The target was a DUF2092 domain-containing protein from Hyphomicrobiales. Its binding site spread across several strands and their neighbouring loops, mixing hydrophobic patches with charged side chains and exposed backbone.

Target sequence: MLGLLFGAIGLLVAGAPTPAAAQPPAGARADIVDPAAVAAFERMSSYVAGLKTFEIKATYSFDILARNHQTITIDGAGRYLAKRPDRLFADVENDLFGRQYIYDGKTLTVVSKGEKYFAQVAVPATIRETLAEAAAKFAIEIPMADLFDLGTPHSPIHRLQSAFSAGRSEVDGVEADHWAFRTADRDWQVWIRTGDRPVPLKFTLVDRAQPTHPRYSVTLSWIERADIPDSDFTFVPSAEQRRIEIMRIGAAEKGK

The binder was a nanobody, which started as: EVQLVESGGGLVQPGGSLTLSCAASGSIELLIIDAWYRQAPGKKRELVAGISTDGSTRYMDSVKGRFTISRDNAKNSVYLQMNSLRAEDTAVYYCAAGRGGLDILDMDYWGQGTLVTVSS

A model of the two together, with the target as the first chain:
């Protein structure tokens, strides 16, 4: 599954049937999986999986459902640093919240911007395992976690129902090929940089499982880094910052 | 100004039931997550159940099948139906609301808490 890019907005409904997405107009062509689209996605995935260090600046938007069921679009920005296998930094901000996530190979620190709180949990020795455990055991959803599914069995490439070219495009002056995909109740699109460094420059997702078909969009600016010092992945609390505790999901289960 | 007010706590026998209520007031339009947390004496606060405006729910493993979270939008209220109560469910229960995820850092507002005691 394409992962959650932000916390609880995508909470799964256990046992409740989802209304079907709107049916295609009469006469709609059947789904196809174009081998060229699969090959493009796999080429991107292999390239990104091979990056040892990278920096990304992102701008994004996503839809939420207000209590009166009005759809509201929230904009935000993020900055991400990664050093495989065991260093990750994310700093995200939007109108609803701001968070930093700092992983130093042993500890994941989550910092609440503005409130001067932080929490720390002991985590596994790799980025991929840490992202999985943070979500499963602590309900900590780290943005852009999907990048670390590329080239693994968790890649959405294994669940495609539709895949095809949407043509040549451009993202912030950078030439890209535009691809459209469908998995389960998700329609998603990727703009892949042309040439020998095929990184995703833009990604959109529409969730057809929800009646309002909420949309997520992110534009990525990749910044080459020869090195990122370990100090960029180290958290040292200031005198103003207070530690709080995050409980494991399922805490108090005997024998866990 | 957002206010969350819990009610419905009390003393109950093992195997009994209680319903907790949380009434919300103020500027709540963008508080898309409602949750119940609990804190037993000497323990850390833990998520019990959460519900979002899209109707999706999540439960901690030890309460699945026994507890049900629900929302009444007309009353701006969130409920926790607790069945088959056990001694280990004894805690102060807190209502919380937020604009993001389900971890404790995602909650913007908290109620004062209501005590639930399960004792024979």
């Amino acid at each position: 599954m394409l992962g959650l890019l932000f916390g609880a907005i995508g909470l799964l409904v256990a046992g409740a049937p989802t209304p079907a997405a709107a049916q295609p107009p009469a006469g709609a062509r059947a789904d196809i999986v174009d081998p060229a689209a699969v090959a493009a996605f796999e080429r991107m995935s292999s390239y990104v999986a091979g990056l040892k260090t990278f920096e990304i600046k992102a701008t994004y938007s996503f839809d939420i459902l207000a209590r009166n069921h009005q759809t509201i679009t929230i904009d935000g920005a993020g900055r991400y640093l990664a050093k495989r296998p065991d260093r990750l930094f994310a700093d995200v901000e939007n109108d609803l919240f701001g968070r930093q996530y700092i992983y130093d190979g042993k500890t994941l620190t989550v910092v609440s911007k503005g409130e001067k709180y932080f929490a720390q949990v002991a985590v596994p020795a790799t980025i991929r395992e840490t992202l999985a455990e943070a979500a499963a055991k602590f309900a900590i959803e780290i943005p852009m976690a999907d990048l670390f599914d590329l080239g693994t069995p968790h890649s959405p490439i294994h669940r495609l129902q539709s895949a095809f070219s949407a043509g040549r495009s451009e993202v912030d002056g950078v030439e890209a090929d535009h691809w459209a995909f469908r998995t389960a109740d998700r329609d998603w699109q990727v703009w892949i940089r042309t040439g020998d460094r095929p990184v995703p420059l833009k990604f959109t997702l529409v969730d057809r499982a929800q009646p309002t078909h909420p949309r997520y969009s992110v534009t990525l600016s990749w910044i080459e880094r020869a090195d990122i010092p370990d100090s960029d992945f180290t958290f040292v609390p200031s005198a103003e910052q207070r530690r709080i505790e995050i409980m494991r999901i399922g805490a108090a289960e005997k024998g866990k | 100004e957002v206010q969350l007010v819990e009610s419905g706590g009390g003393l109950v026998q093992p195997g009994g039931s209680l319903t907790l209520s949380c009434a919300a007031s103020g500027s709540i339009e963008l508080l898309i997550i409602d949750a119940w947390y609990r804190q037993a004496p000497g323990k850390k606060r833990e998520l019990v159940a959460g519900i979002s405006t899209d109707g999706s729910t999540r439960y901690m493993d030890s309460v699945k099948g026994r507890f049900t979270i629900s929302r009444d939008n007309a009353k701006n209220s969130v409920y926790l139906q607790m069945n088959s109560l056990r001694a280990e469910d004894t805690a102060v229960y807190y209502c919380a609301a937020g604009r993001g995820g389900l971890d404790i850092l995602d909650m913007d507002y908290w109620g004062q808490g209501t005590l639930v005691t399960v004792s024979s």

All structures and binding outcomes here were computed predictions, and none was measured in an experiment. Residues are numbered sequentially along each chain, not by an antibody scheme. Each candidate was made from the best design so far, the incumbent, and compared with it.

The first candidate combined E29→R and D34→T in CDR1. Both original residues engaged target R67, E29 through a hydrogen bond between backbones and D34 through a salt bridge. The candidate was predicted to bind more weakly, and the starting design stayed. No reliable pose emerged, but removing two acidic groups and adding a positive one near an arginine plausibly made the charges less compatible.

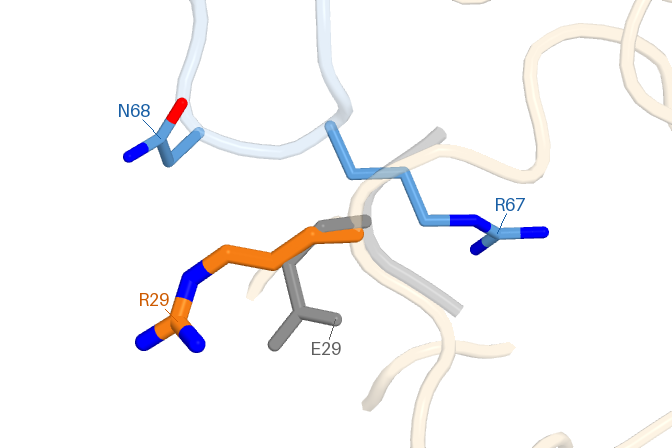
E29→R beside target R67 and N68, with the old side chain gray, the new one orange and target residues blue. The close-ups each come from a single predicted structure, whose polar contacts are dashed; the text counts only contacts that most of the models share.

Next came T53→N and T57→S in CDR2. T53 had hydrogen-bonded to the backbone of target L65 and rested against L65 and R67, while T57 had no consistent partner. Predicted to bind more tightly, this design became the incumbent. In a shifted pose, N53 kept the L65 bond and added hydrogen bonds to target R67 and H69, and S57 paired backbones with target E253. The added polar contacts may explain the gain, though neither replacement was tested alone.

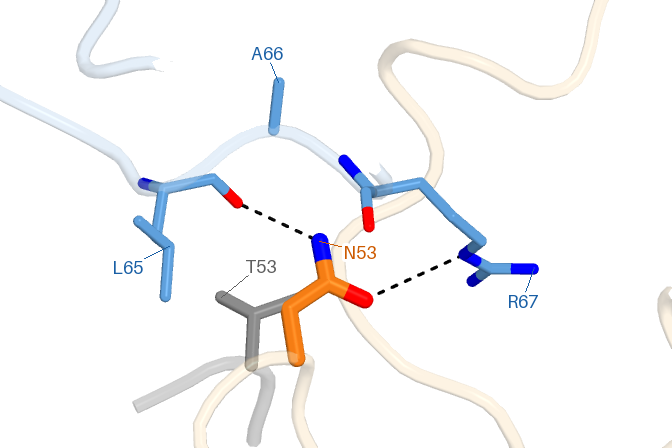
T53→N with target L65, A66 and R67.

L31→Y, N53→L, S56→Y and Y59→G were tried together. The backbone of L31 had bonded to target R67, and N53 to target L65, R67 and H69; S56 and Y59 only grazed the target's C-terminal tail. This candidate was predicted to bind far more weakly and was dropped. It could not be placed with confidence. Leucine cannot make asparagine's side-chain hydrogen bonds, but crowding by the tyrosines or loosening by the glycine could equally have been responsible.

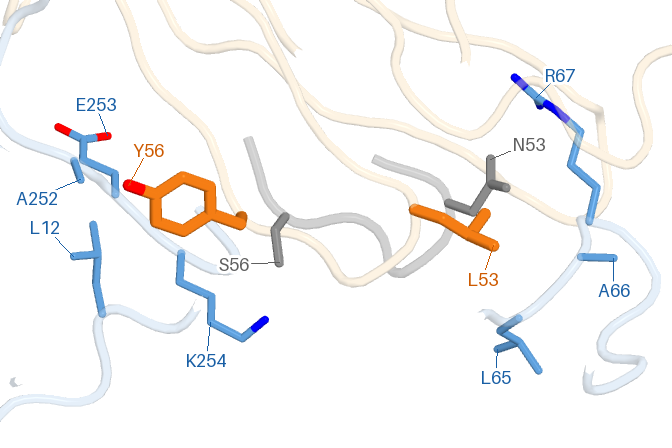
N53→L and S56→Y with target residues including L65, R67, E253 and K254.

Another candidate paired the reversion N53→T with L105→E in CDR3. N53 had its hydrogen bonds around target R67, and L105 lay against target V110, S112, Y117 and I244. The prediction was for much weaker binding, so the incumbent stood. With no dependable pose, the cause could only be inferred: threonine had already been accommodated at 53, which pointed to the cost of placing a carboxylate on a largely hydrophobic patch.

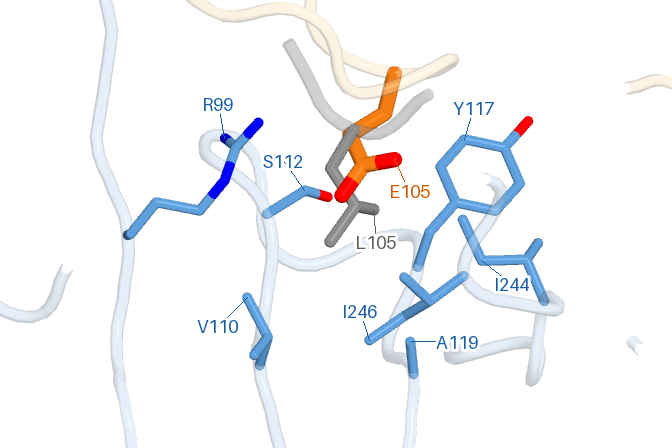
L105→E among target residues including V110, S112, Y117 and I244.

D54→Y and S56→N changed two lightly engaged CDR2 residues: D54 had brushed target L65, and S56 target E253 to G255. The result was predicted to bind more tightly, and both replacements were carried forward. As the pose moved, Y54 settled against target L65, Q210, P211, T212 and P214 and hydrogen-bonded to T212. N56 bonded to target Q210 and the backbone of L12. An aromatic ring suits a surface of leucine and proline, and probably shared the credit with the new amide bonds.

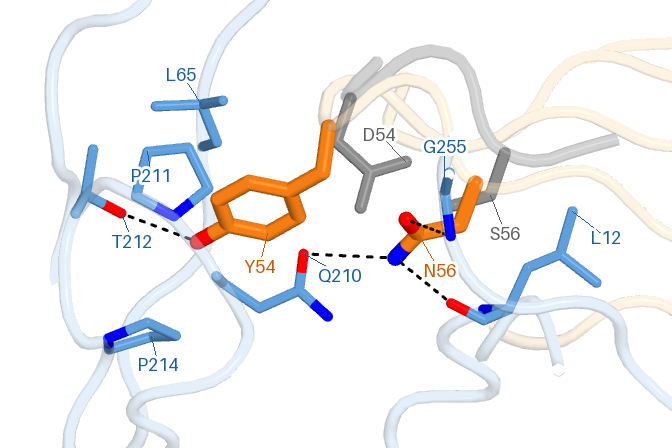
D54→Y and S56→N with target residues including L12, L65, Q210, T212 and P214.

S57→T and L105→F followed. S57 now only skimmed target A14, while L105 touched target V110, Y117 and I244 and bonded through its backbone to target R99. Predicted binding was essentially unchanged, and the incumbent was kept. F105 spread over a broader patch that included target F118 and A119, T57 found no lasting partner, and binder K44 stopped resting on target E245. The ring evidently fitted, but its wider contact brought no net benefit in this pairing.

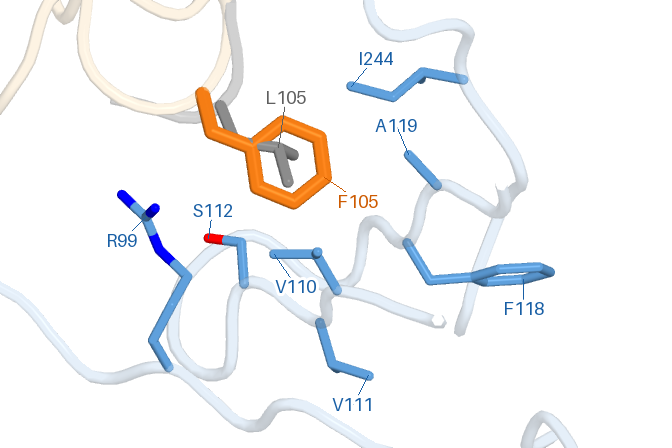
L105→F with target residues including R99, V110, F118 and I244.

The reversions N53→T and N56→S replaced two amides. N53 had been hydrogen-bonded to target L65 and R67, and N56 to target L12 and Q210. This design was predicted to bind more weakly and was set aside. T53 retained the L65 bond, but S56 hardly reached either former partner, and in the altered pose binder Y54 left target T212. Serine was perhaps too short to do asparagine's work at 56.

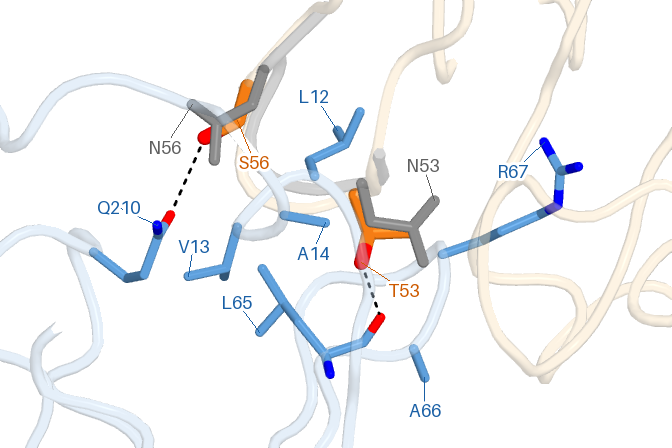
N53→T and N56→S near target residues including L12, L65, R67 and Q210.

I51→Y and N56→V altered an isoleucine in faint contact with target L12 and the asparagine bonded to target L12 and Q210. Weaker binding was predicted, and neither was retained. Y51 made no stable contact, and V56 merely brushed target G15, A16 and P17 as the binder shifted. Valine's lack of a hydrogen-bonding side chain was a likely cause, although the bulk at 51 may have contributed.

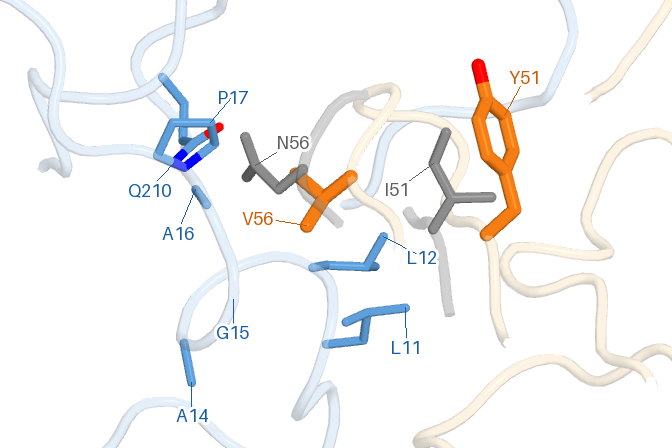
N56→V and I51→Y with target residues including L12, G15, A16, P17 and Q210.

Y54→V and G55→V changed adjacent positions. Y54 had covered target L65 and the loop from Q210 to P214, whereas G55 had no regular contact. The candidate was predicted to bind far more weakly and was discarded. V54 scarcely met target L12 and Q210, V55 engaged nothing steadily, and the rearranged binder lost the bonds from N53 to target R67 and from N56 to target Q210. Losing the ring probably mattered, and a branched residue in place of glycine may have strained the turn.

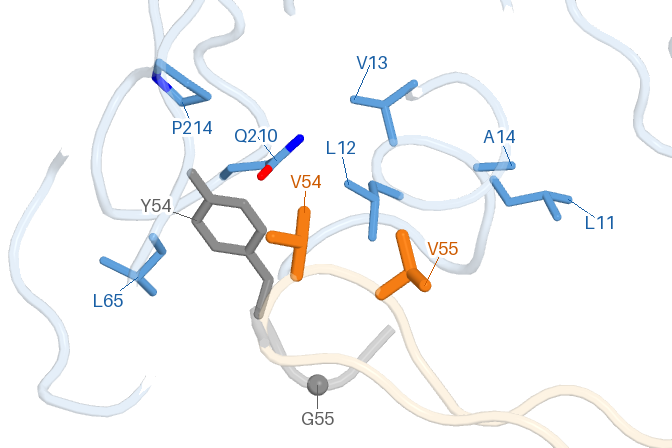
Y54→V and G55→V with target residues including L12, L65, Q210 and P214.

Y54→F removed the hydroxyl from the tyrosine bonded to target T212, and came with G100→T, at a CDR3 glycine that lightly touched target G10 and F97. The pair was predicted to bind more weakly, leaving the incumbent in place. F54 still lay on target L65, Q210 and P214 without the T212 bond, and T100 met target F97. The pose moved, and binder N53 lost its bond to target R67. Either the missing hydroxyl or a less flexible CDR3 could have been the cause.

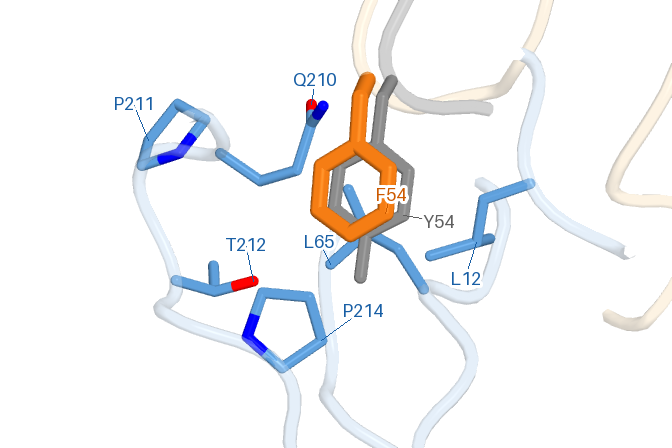
Y54→F beside target residues including L65, Q210, T212 and P214.

E29→L, N53→T, D103→L and L105→F spanned all three CDRs. E29 had paired backbones with target R67, and N53 had bonded to target L65 and R67. D103 grazed target F138 to I140, and L105 sat on target V110, Y117 and I244. This combination was predicted to bind more tightly and became the incumbent.

In the new pose, L29 kept the backbone bond and added contact with target R67 and N68, while T53 held target L65. L103 reached target V110 and I246, and F105 lay against target S112, Y117, F118 and I244. Binder Y54 lost its bond to target T212, so that bond appeared dispensable. Since T53 and F105 had brought no gain in earlier pairings, exchanging acids for leucines was the likelier explanation, though it was not isolated.

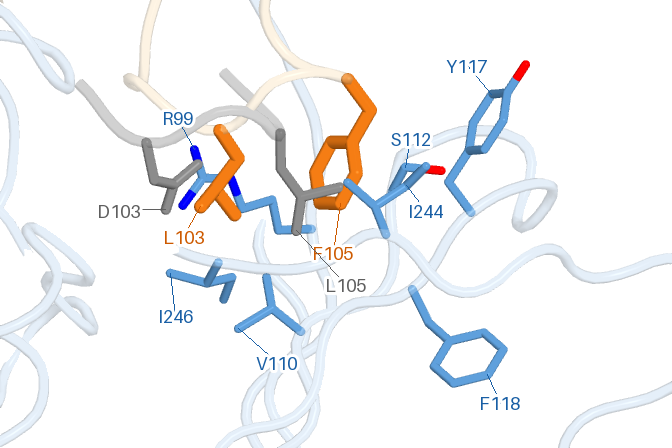
L105→F and D103→L with target residues including V110, Y117, F118, I244 and I246.

S52→E, T53→F, S57→N and R58→I all fell in CDR2. S52 had no settled contact, T53 bonded to target L65, and S57 again paired with target E253. R58 bonded to the backbones of target A135 and G250 and lay along A139, I249, A251 and A252. Binding was predicted to be much weaker, and the incumbent remained. In a displaced pose, F53 met target I64, I58 kept only target I249, and E52 and N57 had no steady partners. Losing the hydrogen bonds to the target's backbone was probably costly.

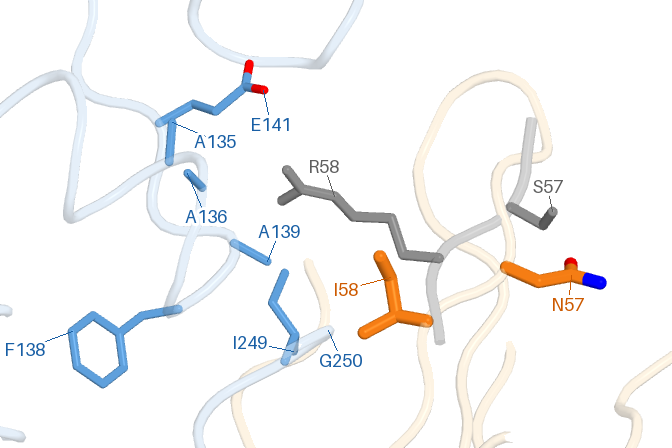
R58→I and S57→N with target residues including A135, A139, I249 and G250.

L30→V and S57→A shortened two side chains. L30 had marginal contact with target I64, A66 and I72, and S57 had its backbone bond to target E253. The design was predicted to bind more weakly and was not kept. V30 reached target L96, but A57 disengaged, and binder I28 and L103 lost target R67 and V110, respectively. Alanine can make the same backbone bond as serine, so any effect at 57 was presumably indirect.

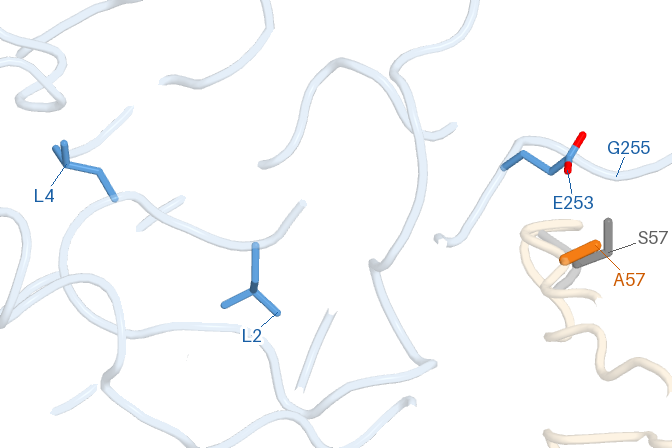
S57→A with target L2, L4, E253 and G255.

I28→A, Y54→T, R58→W and F105→V each changed a contact residue. I28 had engaged target R67; Y54, target L65, Q210 and P214; R58, target A135, A139 and the tail; and F105, the patch around target Y117. Far weaker binding was predicted, so none was adopted. A28 only brushed R67, T54 retained just L65, W58 just I249, and V105 just Y117 and I244. Smaller side chains and the loss of arginine's hydrogen bonds likely eroded several parts of the interface at once.

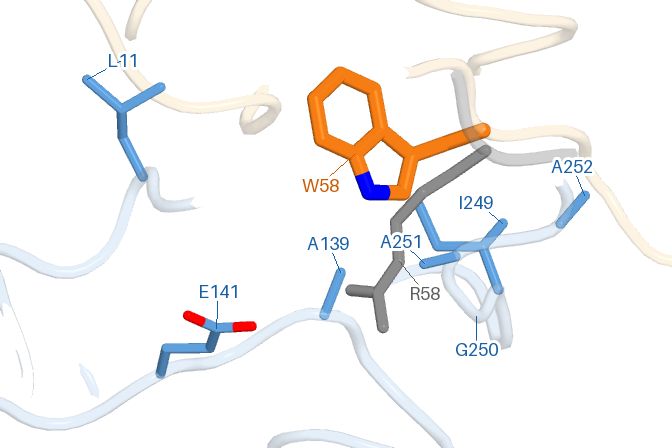
R58→W with target residues including A139, I249, G250 and A251.

G50→Y, T53→R, G100→L and F105→W each added bulk. G50 had no persistent contact, T53 held target L65 and R67, G100 skimmed target F97 and R99, and F105 occupied the patch around target Y117. This candidate was predicted to bind far more weakly and did not displace the incumbent. Y50 met target L11 and I249, L100 met target F62, I64 and L96, and W105 stayed on its patch. R53, however, lost the bond to target L65, as did N56 its bond to target Q210. The extra hydrophobic contact apparently could not offset the lost bonds or possible charge repulsion between binder R53 and target R67.

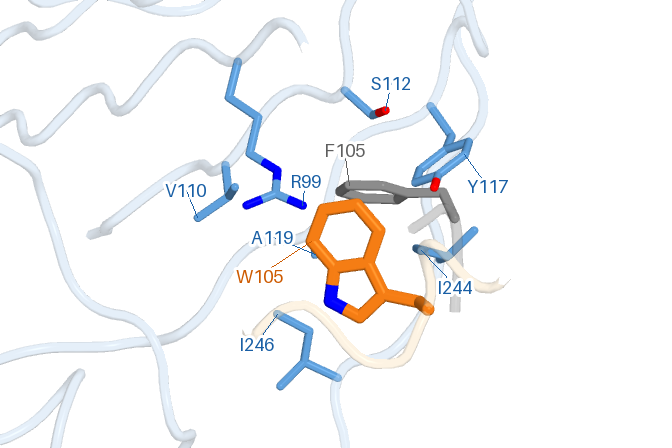
F105→W with target residues including Y117, A119, I244 and I246.

The best design overall carried E29→L, D54→Y, S56→N, T57→S, D103→L and L105→F, with position 53 back at threonine. It was predicted to bind far more tightly than the start, through a confidently modelled interface.

Final sequence: EVQLVESGGGLVQPGGSLTLSCAASGSILLLIIDAWYRQAPGKKRELVAGISTYGNSRYMDSVKGRFTISRDNAKNSVYLQMNSLRAEDTAVYYCAAGRGGLLIFDMDYWGQGTLVTVSS

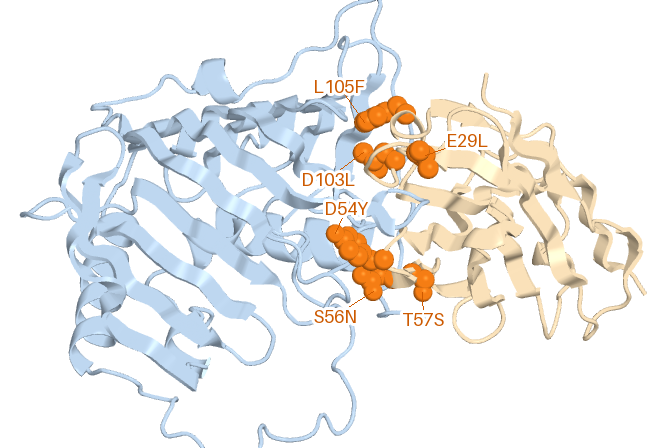
The final complex, with the target pale blue, the binder pale orange and side chains that differ from the start as orange spheres.

Replacements always came in groups, so the preferences of single positions remained inferences. Around target R67, the predictions favored CDR1 backbone bonds, leucine at binder position 29 and an acid at 34. In CDR2 they favored threonine or asparagine at 53 for the backbone of target L65, tyrosine at 54 against target L65 and P214, and asparagine at 56 for target Q210, with serine at 57 and arginine at 58 along the target's tail. In CDR3 they favored leucine at 103 and leucine or phenylalanine at 105 on the surface around target V110, Y117 and I244, alongside the unchanged salt bridge from binder D106 to target R99.

The predictions went against candidates with added positive charge near target R67, bulky residues at 53, small ones at 54, an acid at 105, hydrophobic substitutes for binder R58, or side chains in place of binder G55 or G100. They favored added hydrophobic contact where the hydrogen bonds anchoring CDR2 survived.